Designing a minibinder against a PEP-utilising enzyme mobile domain

The target is a PEP-utilising enzyme mobile domain-containing protein from the Patescibacteria group.

Target sequence: MQFKGISACPGKASGLVCIINHTDQFAHCTEENIVLLNQVKPNAALAKKVKAILAVHGGVTSHAAIVARENNKPAIVGLSEEILWKIKNGDMVEVDAEKGIVRKID

Starting binder: NQQQQQQLSPAQAEVQLQMIERAARNADKMPKRMRGSFERMKERLGRQIYQNPQLRRFREAFGEASAEYDRRLQ

Predicted complex (target, then binder):
Amino acid sequence: MQFKGISACPGKASGLVCIINHTDQFAHCTEENIVLLNQVKPNAALAKKVKAILAVHGGVTSHAAIVARENNKPAIVGLSEEILWKIKNGDMVEVDAEKGIVRKID
Amino acid sequence: NQQQQQQLSPAQAEVQLQMIERAARNADKMPKRMRGSFERMKERLGRQIYQNPQLRRFREAFGEASAEYDRRLQ
């Protein structure tokens, strides 16, 4: 199962998804996670910690895209809210940020 | 001054344990390149759970998830 978005910063990563709906959830994620932001602005600390940044909505000038590029973190923005219905915390994903593709491993 | 510890709250530990449990149940589908990353997460969470008395209640579930991971990789 794949999801397409807008490449914000190139790179590849794989790992477990950590979904963030509020800023108080940043500590749920570890350095081995790929973070999925549900309309939450990341900070530099989160961006440096995680393996990749995925964001629901937004474009190449969004705060998530800017923070990702500033930290050289693979990132995809502009993802449809549909991804939140189909991906759960701890799901395995592969990210190809250059192609703007997130692949869920079932 | 208060003791400065980089420790998980019970709520944070529960979320991380749920991630480990979910991935462990699907470990037979885990790409080889993800195993190192997952095992580092598991090891880090295990240290938190066994070193922090406030997280003692998670020890059994953590042990079960770790055993499931090993079984799935057989």

All structures and binding outcomes here are computed predictions, not measurements.

Step 1. In the binder's first helix, M19 lies against target C18, N89 and G90, and A23 against target L16. What does M19H+A23M do?

Prediction: Computed binding drops sharply, and no reliable pose emerges. A polar ring at 19 or extra bulk at 23 may fit this surface poorly.

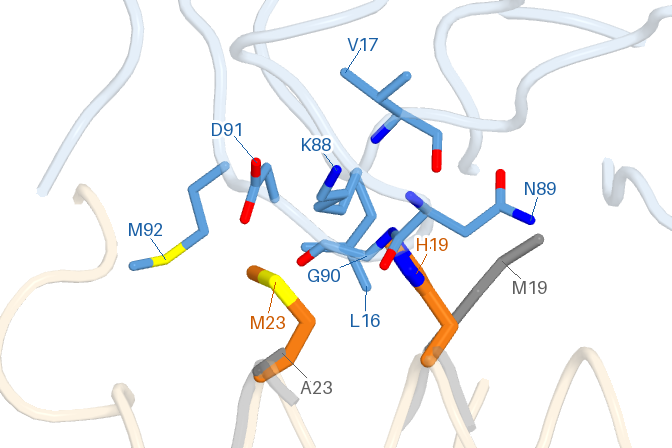
M19H+A23M overlaid on the earlier pose near target L16, N89 and G90, with old side chains gray, new ones orange and target residues blue. These views use one predicted model apiece and draw its polar contacts as dashes; the description keeps to bonds found in a majority of the models.

Step 2. Binder Q16 hydrogen-bonds to the backbone of target A27 and H28, and binder K29 to that of target D106. How does Q16F+K29Q fare?

Prediction: It is expected to hurt badly, leaving the pose uncertain. Phenylalanine cannot make Q16's hydrogen bonds and glutamine lacks K29's charge, so either could matter.

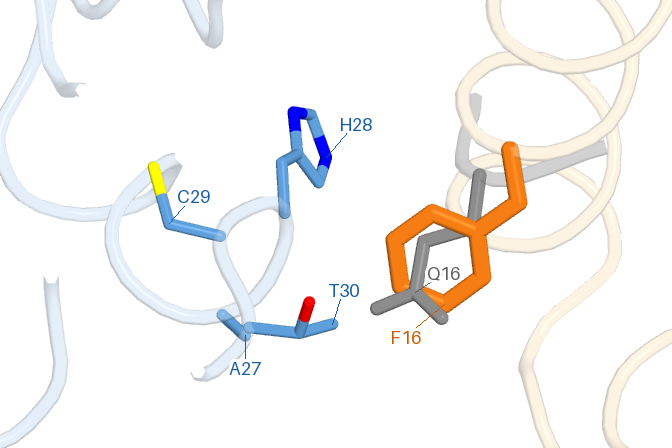
Q16F beside target A27, H28 and T30.

Step 3. Binder A23 touches target L16. In the second helix, M34 covers target S14, G15 and M92, and R40 forms a salt bridge with target E32. What follows from A23V+M34L+R40P?

Prediction: Computed binding falls steeply, with no dependable pose. Proline removes the salt bridge and may disrupt the helix, though the branched side chains could also fit badly.

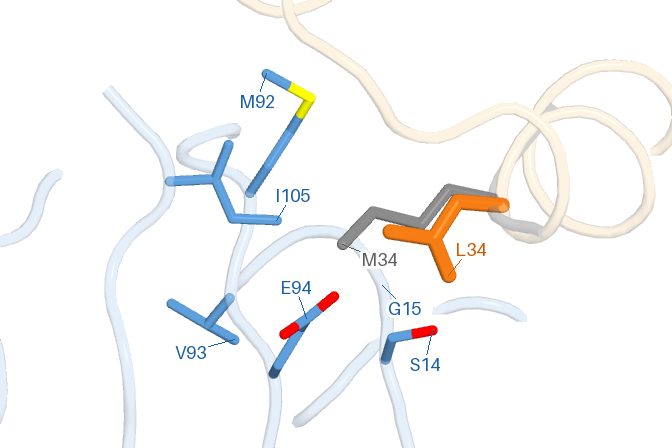
M34L overlaid on the earlier pose near target S14, G15 and M92.

Step 4. Binder N26 only grazes target M92, and R57, in the third helix, has no lasting target contact. What about N26Y+R57Q?

Prediction: Computed binding goes up, and this becomes the running best. Y26 still just grazes M92 and Q57 makes no steady contact, so the contacts do not explain the gain.

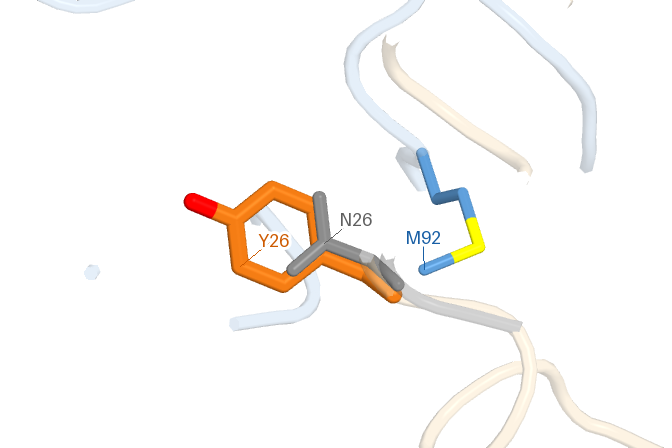
N26Y beside target M92.

Step 5. Binder F38 rests on target L16, while D70 in the third helix has no regular partner on the target. What does F38Y+D70S do?

Prediction: The pair is expected to help and joins the running best. Y38 keeps an aromatic ring on the hydrophobic L16, and S70 has no regular partner either. Which swap helps is unclear.

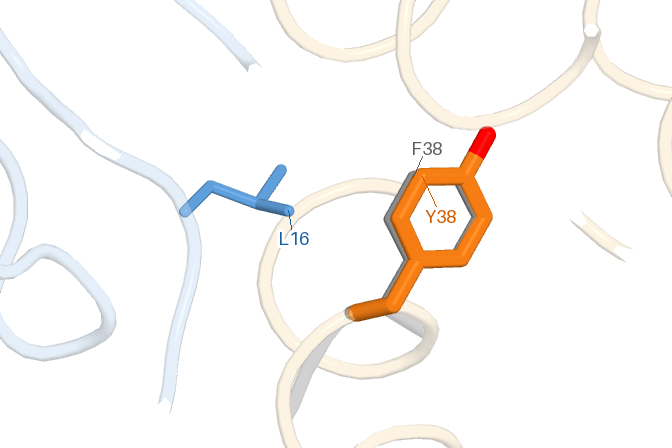
F38Y beside target L16.

Step 6. Binder Q16 bonds to the backbone of target H28, loop residue P31 touches target I105, and R33 pairs with target E94. How does Q16M+P31D+R33F fare?

Prediction: Computed binding goes down a long way, without a trustworthy pose. The swaps remove a hydrogen-bonding group and a positive charge and put an acid by hydrophobic I105, all plausible costs.

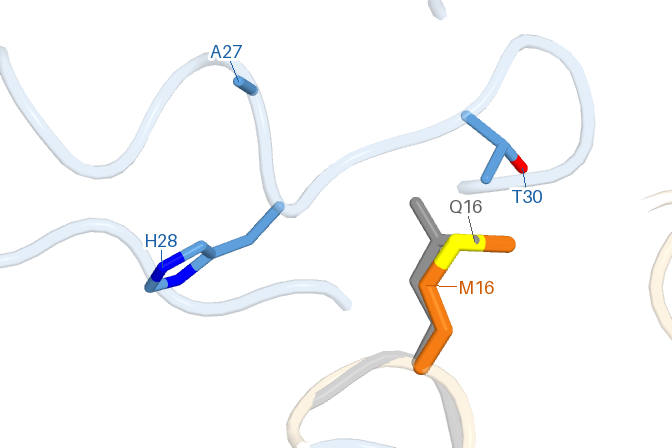
Q16M overlaid on the earlier pose near target A27, H28 and T30.

Step 7. Binder R22 lies along target K88, G90 and D91, forming a salt bridge with D91, and binder R40 pairs with target E32. What comes of R22K+R40Y?

Prediction: A large loss in computed binding, with the pose unresolved. Lysine keeps its charge while tyrosine cannot form a salt bridge, making R40Y the likelier cause.

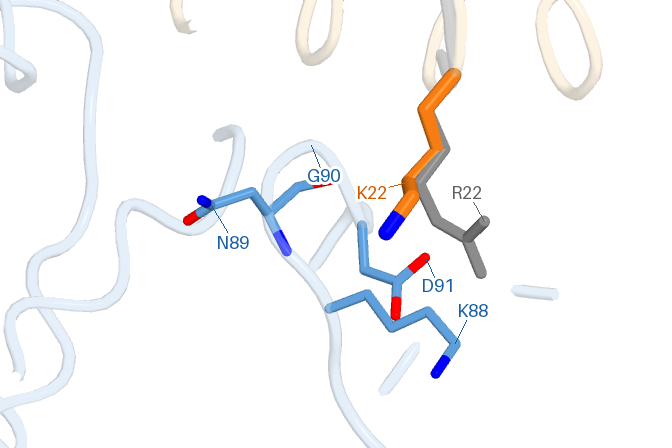
R22K overlaid on the earlier pose near target K88, G90 and D91.

Step 8. Binder Y26 brushes target M92, R33 pairs with target E94, and M34 covers target S14, G15 and M92. What does Y26L+R33L+M34S do?

Prediction: It is expected to hurt greatly, and no clear pose forms. Leucine cannot pair with E94, and serine is probably too short to replace methionine's packing.

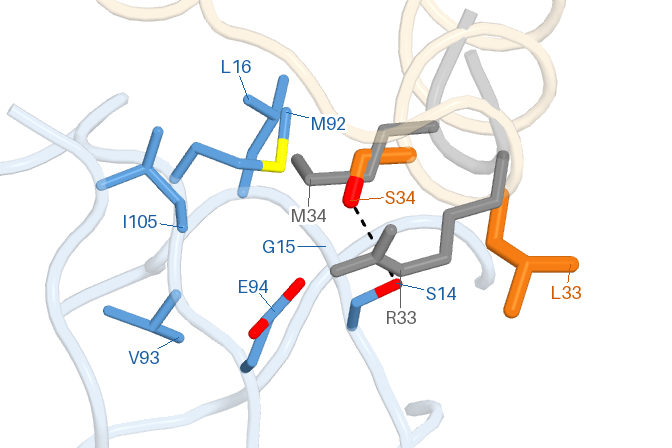
M34S and R33L near target S14, G15, M92 and E94.

Step 9. Binder R33 and R40 form salt bridges with target E94 and E32, respectively. What happens with R33K+R40H?

Prediction: Computed binding goes down. K33 keeps the bridge to E94, but H40 hardly reaches E32, and binder M41 loses target T30. The shorter, mostly neutral histidine is the likelier cause.

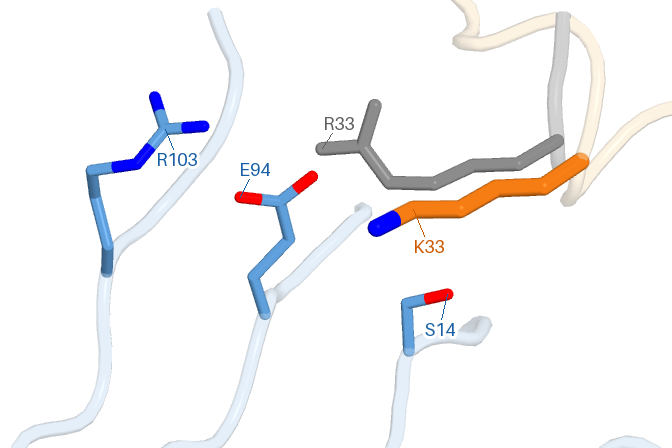
R33K near target S14, E94 and R103.

Step 10. Binder M19 sits against target C18, N89 and G90, while Y69 in the third helix has no steady contact. How does M19Q+Y69F fare?

Prediction: It is expected to hurt. Q19 hydrogen-bonds to target N33 and N89 but leaves C18. Binder V15 gains a backbone bond to N89, Q16 loses its bond to target H28, Y38 leaves target L16, and M41 shifts from target T30 to L16. The new polar bonds may not repay these losses, though Y69F could contribute.

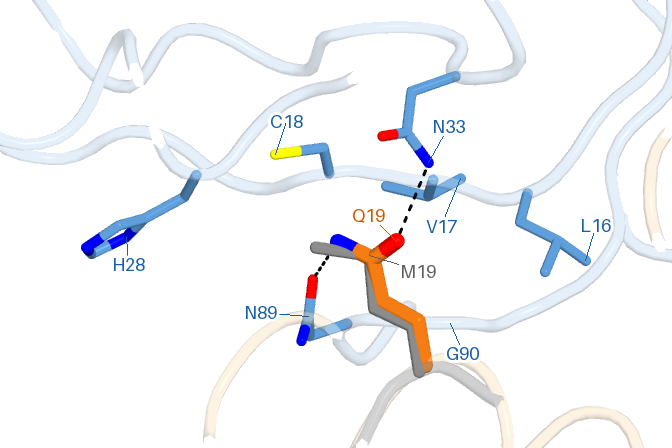
M19Q among target C18, N33, N89 and G90.

Step 11. Binder K29 bonds to the backbone of target D106, and R33 pairs with target E94. What about K29Y+R33M?

Prediction: Computed binding drops heavily, with no settled pose. Both swaps remove a positive charge facing an acidic residue, which probably explains the loss.

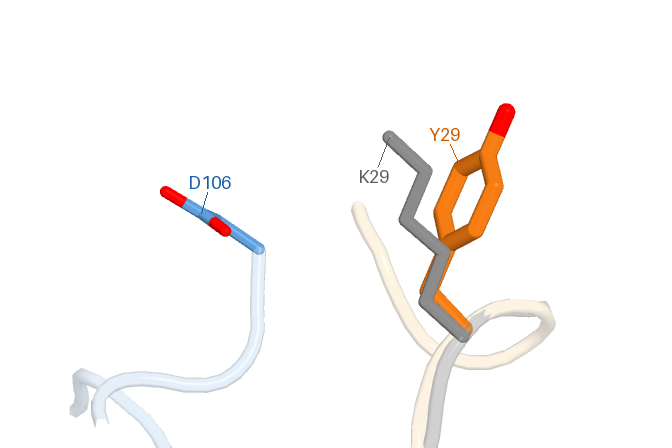
K29Y overlaid on the earlier pose beside target D106.

Step 12. In the binder's second helix, S37 hydrogen-bonds to target E32 and K51, and M41 lies against target T30 and E32. What does S37L+M41F do?

Prediction: The pair is expected to hurt severely, and the pose is unreliable. Leucine lacks serine's hydroxyl, and either bulkier side chain may crowd E32.

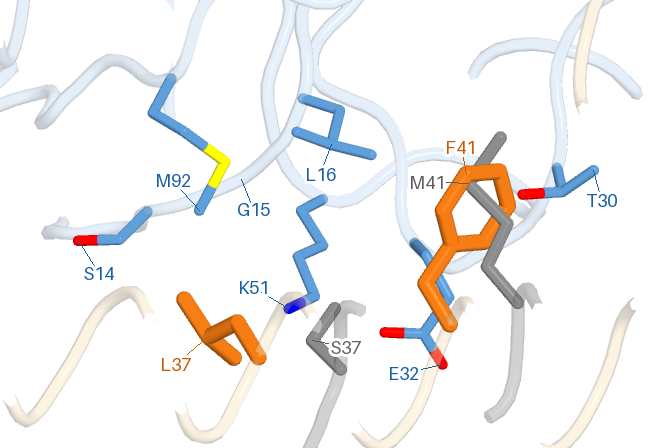
S37L+M41F near target T30, E32 and K51.

Step 13. Binder P31 touches target I105, S37 bonds to target E32 and K51, and Y38 rests on target L16. What follows from P31Y+S37R+Y38F?

Prediction: Computed binding falls far, with no convincing pose. Earlier designs docked with F38, so suspicion falls on losing the rigid loop proline or placing a long, positive arginine by K51.

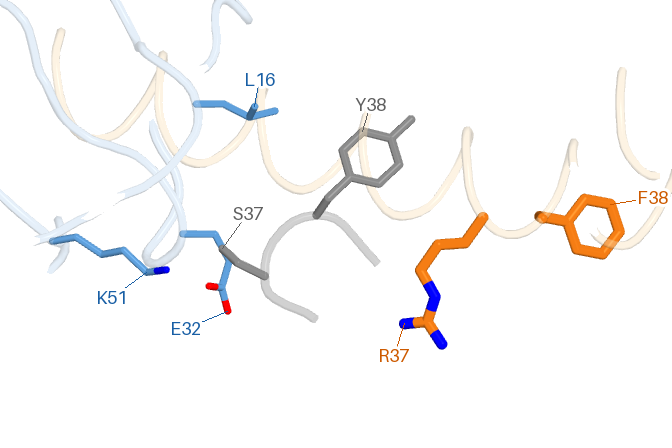
S37R and Y38F overlaid on the earlier pose near target L16, E32 and K51.

Step 14. Binder K29 contacts target D106, and S37 bonds to target E32 and K51. How does K29N+S37Y fare?

Prediction: It is expected to hurt substantially, leaving the pose undetermined. Asparagine is short and uncharged, and tyrosine may be too large for serine's place.

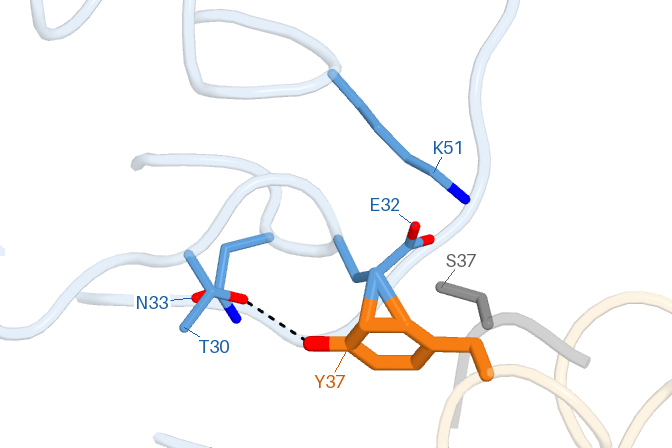
S37Y near target E32, N33 and K51.

Step 15. Binder R22 pairs with target D91, A23 touches target L16, and R33 pairs with target E94. What does R22E+A23G+R33S do?

Prediction: Computed binding goes down sharply, and no firm pose appears. Neither original salt bridge can form, and glycine may loosen the first helix.

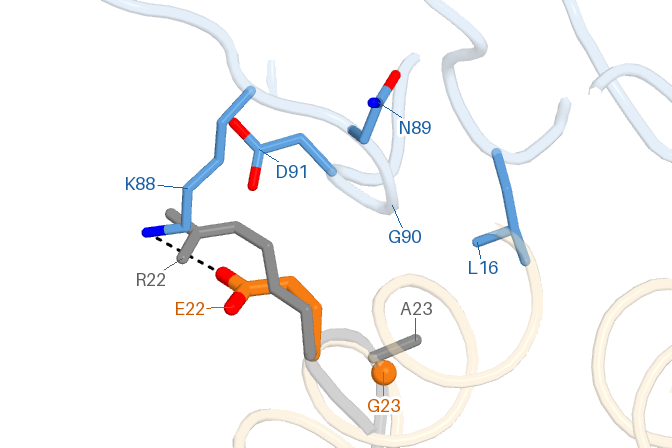
R22E and A23G near target L16, K88 and D91.

Step 16. Binder Q12 lies against target A27 and H28, Y26 brushes target M92, and R47 in the second helix has no steady contact. What comes of Q12N+Y26N+R47K?

Prediction: Computed binding goes up, and these swaps enter the running best. N12 touches only A27, the restored N26 grazes target M92 and D106, and K47 makes no steady contact. Binder Q16 regains its bond to the A27 backbone, perhaps because the shorter N12 leaves room, though no swap is tested alone.

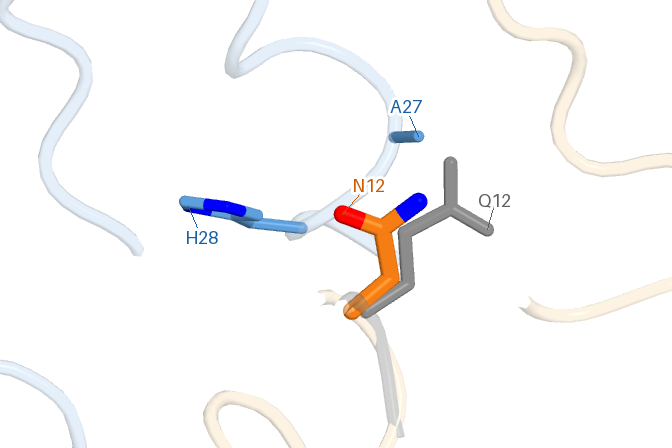
Q12N beside target A27 and H28.

Step 17. Binder M19 contacts target C18, N89 and G90, and R22 pairs with target D91 while lying near target K104. What about M19I+R22E?

Prediction: This is expected to hurt. I19 keeps methionine's partners and adds target L16, but binder Y38 loses L16. Binder S37 and M41 gain contact with target E32 and N33, respectively. E22 forms a salt bridge with target K88 but sits near the like-charged D91. That repulsion or the altered packing at L16 may outweigh the gains.

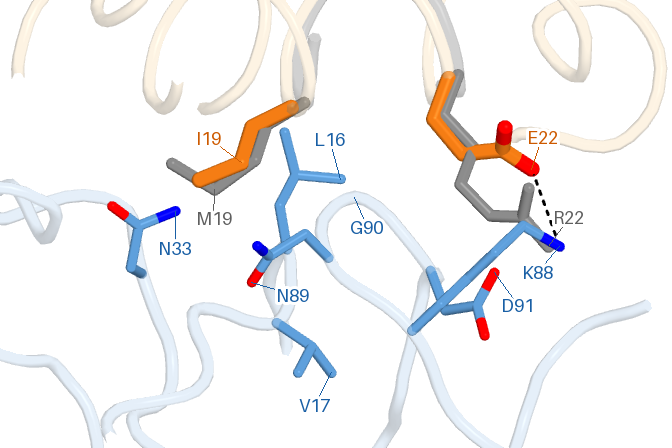
M19I+R22E near target L16, K88, N89 and D91.

Step 18. Binder M34 covers target S14, G15 and M92, and R40 pairs with target E32. What does M34S+R40Y do?

Prediction: Computed binding suffers a large drop, without a credible pose. Lost packing and a lost salt bridge are both plausible causes, and each swap also appeared in an earlier steep fall.

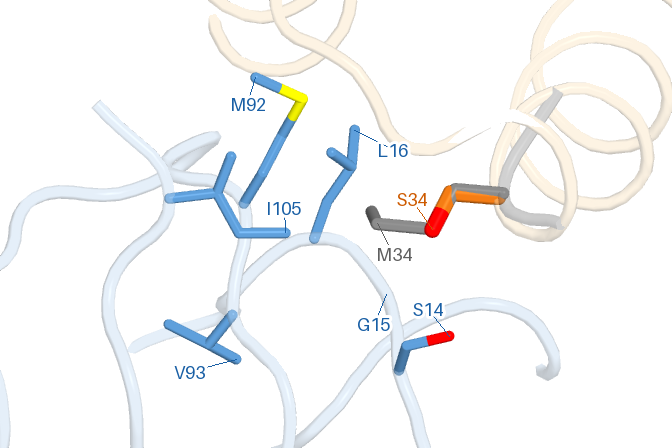
M34S overlaid on the earlier pose near target S14, G15 and M92.

The best design overall comes from step 16 and carries Q12N+F38Y+R47K+R57Q+D70S. Its computed binding is far better than the start's, and its interface is predicted with confidence.

Final binder: NQQQQQQLSPANAEVQLQMIERAARNADKMPKRMRGSYERMKERLGKQIYQNPQLRQFREAFGEASAEYSRRLQ

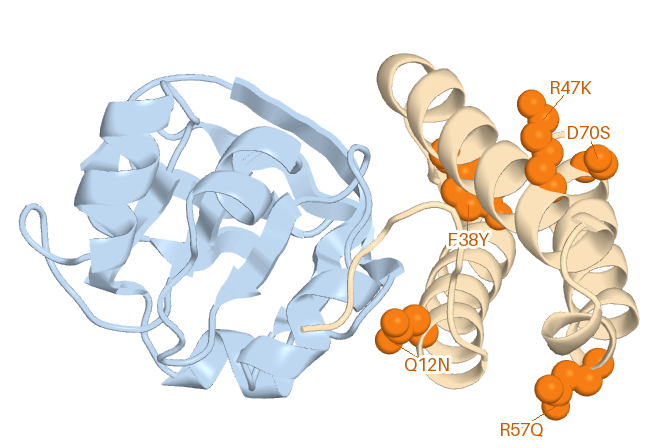
The final complex, with the target pale blue, the binder pale orange and side chains that differ from the start as orange spheres.

The predictions favor a largely hydrophobic center: binder M19 against target C18, N89 and G90, a small A23 and an aromatic residue at 38 against target L16, and M34 over target S14, G15 and M92. Binder M30, P31 and M41 extend the packing to target M92, I105 and T30.

Around that center, they favor positive side chains facing the target's acids: binder R22 with D91, K29 with D106, R33 with E94, R40 with E32 and R44 with E31. They also favor binder Q16 bonding to the backbone of target A27 and H28, and a small, polar S37 bonding to target E32 and K51.

Designs that remove those charges, enlarge binder positions 23 or 37, or replace Q16, M19, P31 or M34 all have lower computed binding. Because swaps always come in groups, each single preference remains an inference. The predicted gains come from conservative interface swaps and changes at positions with little or no target contact.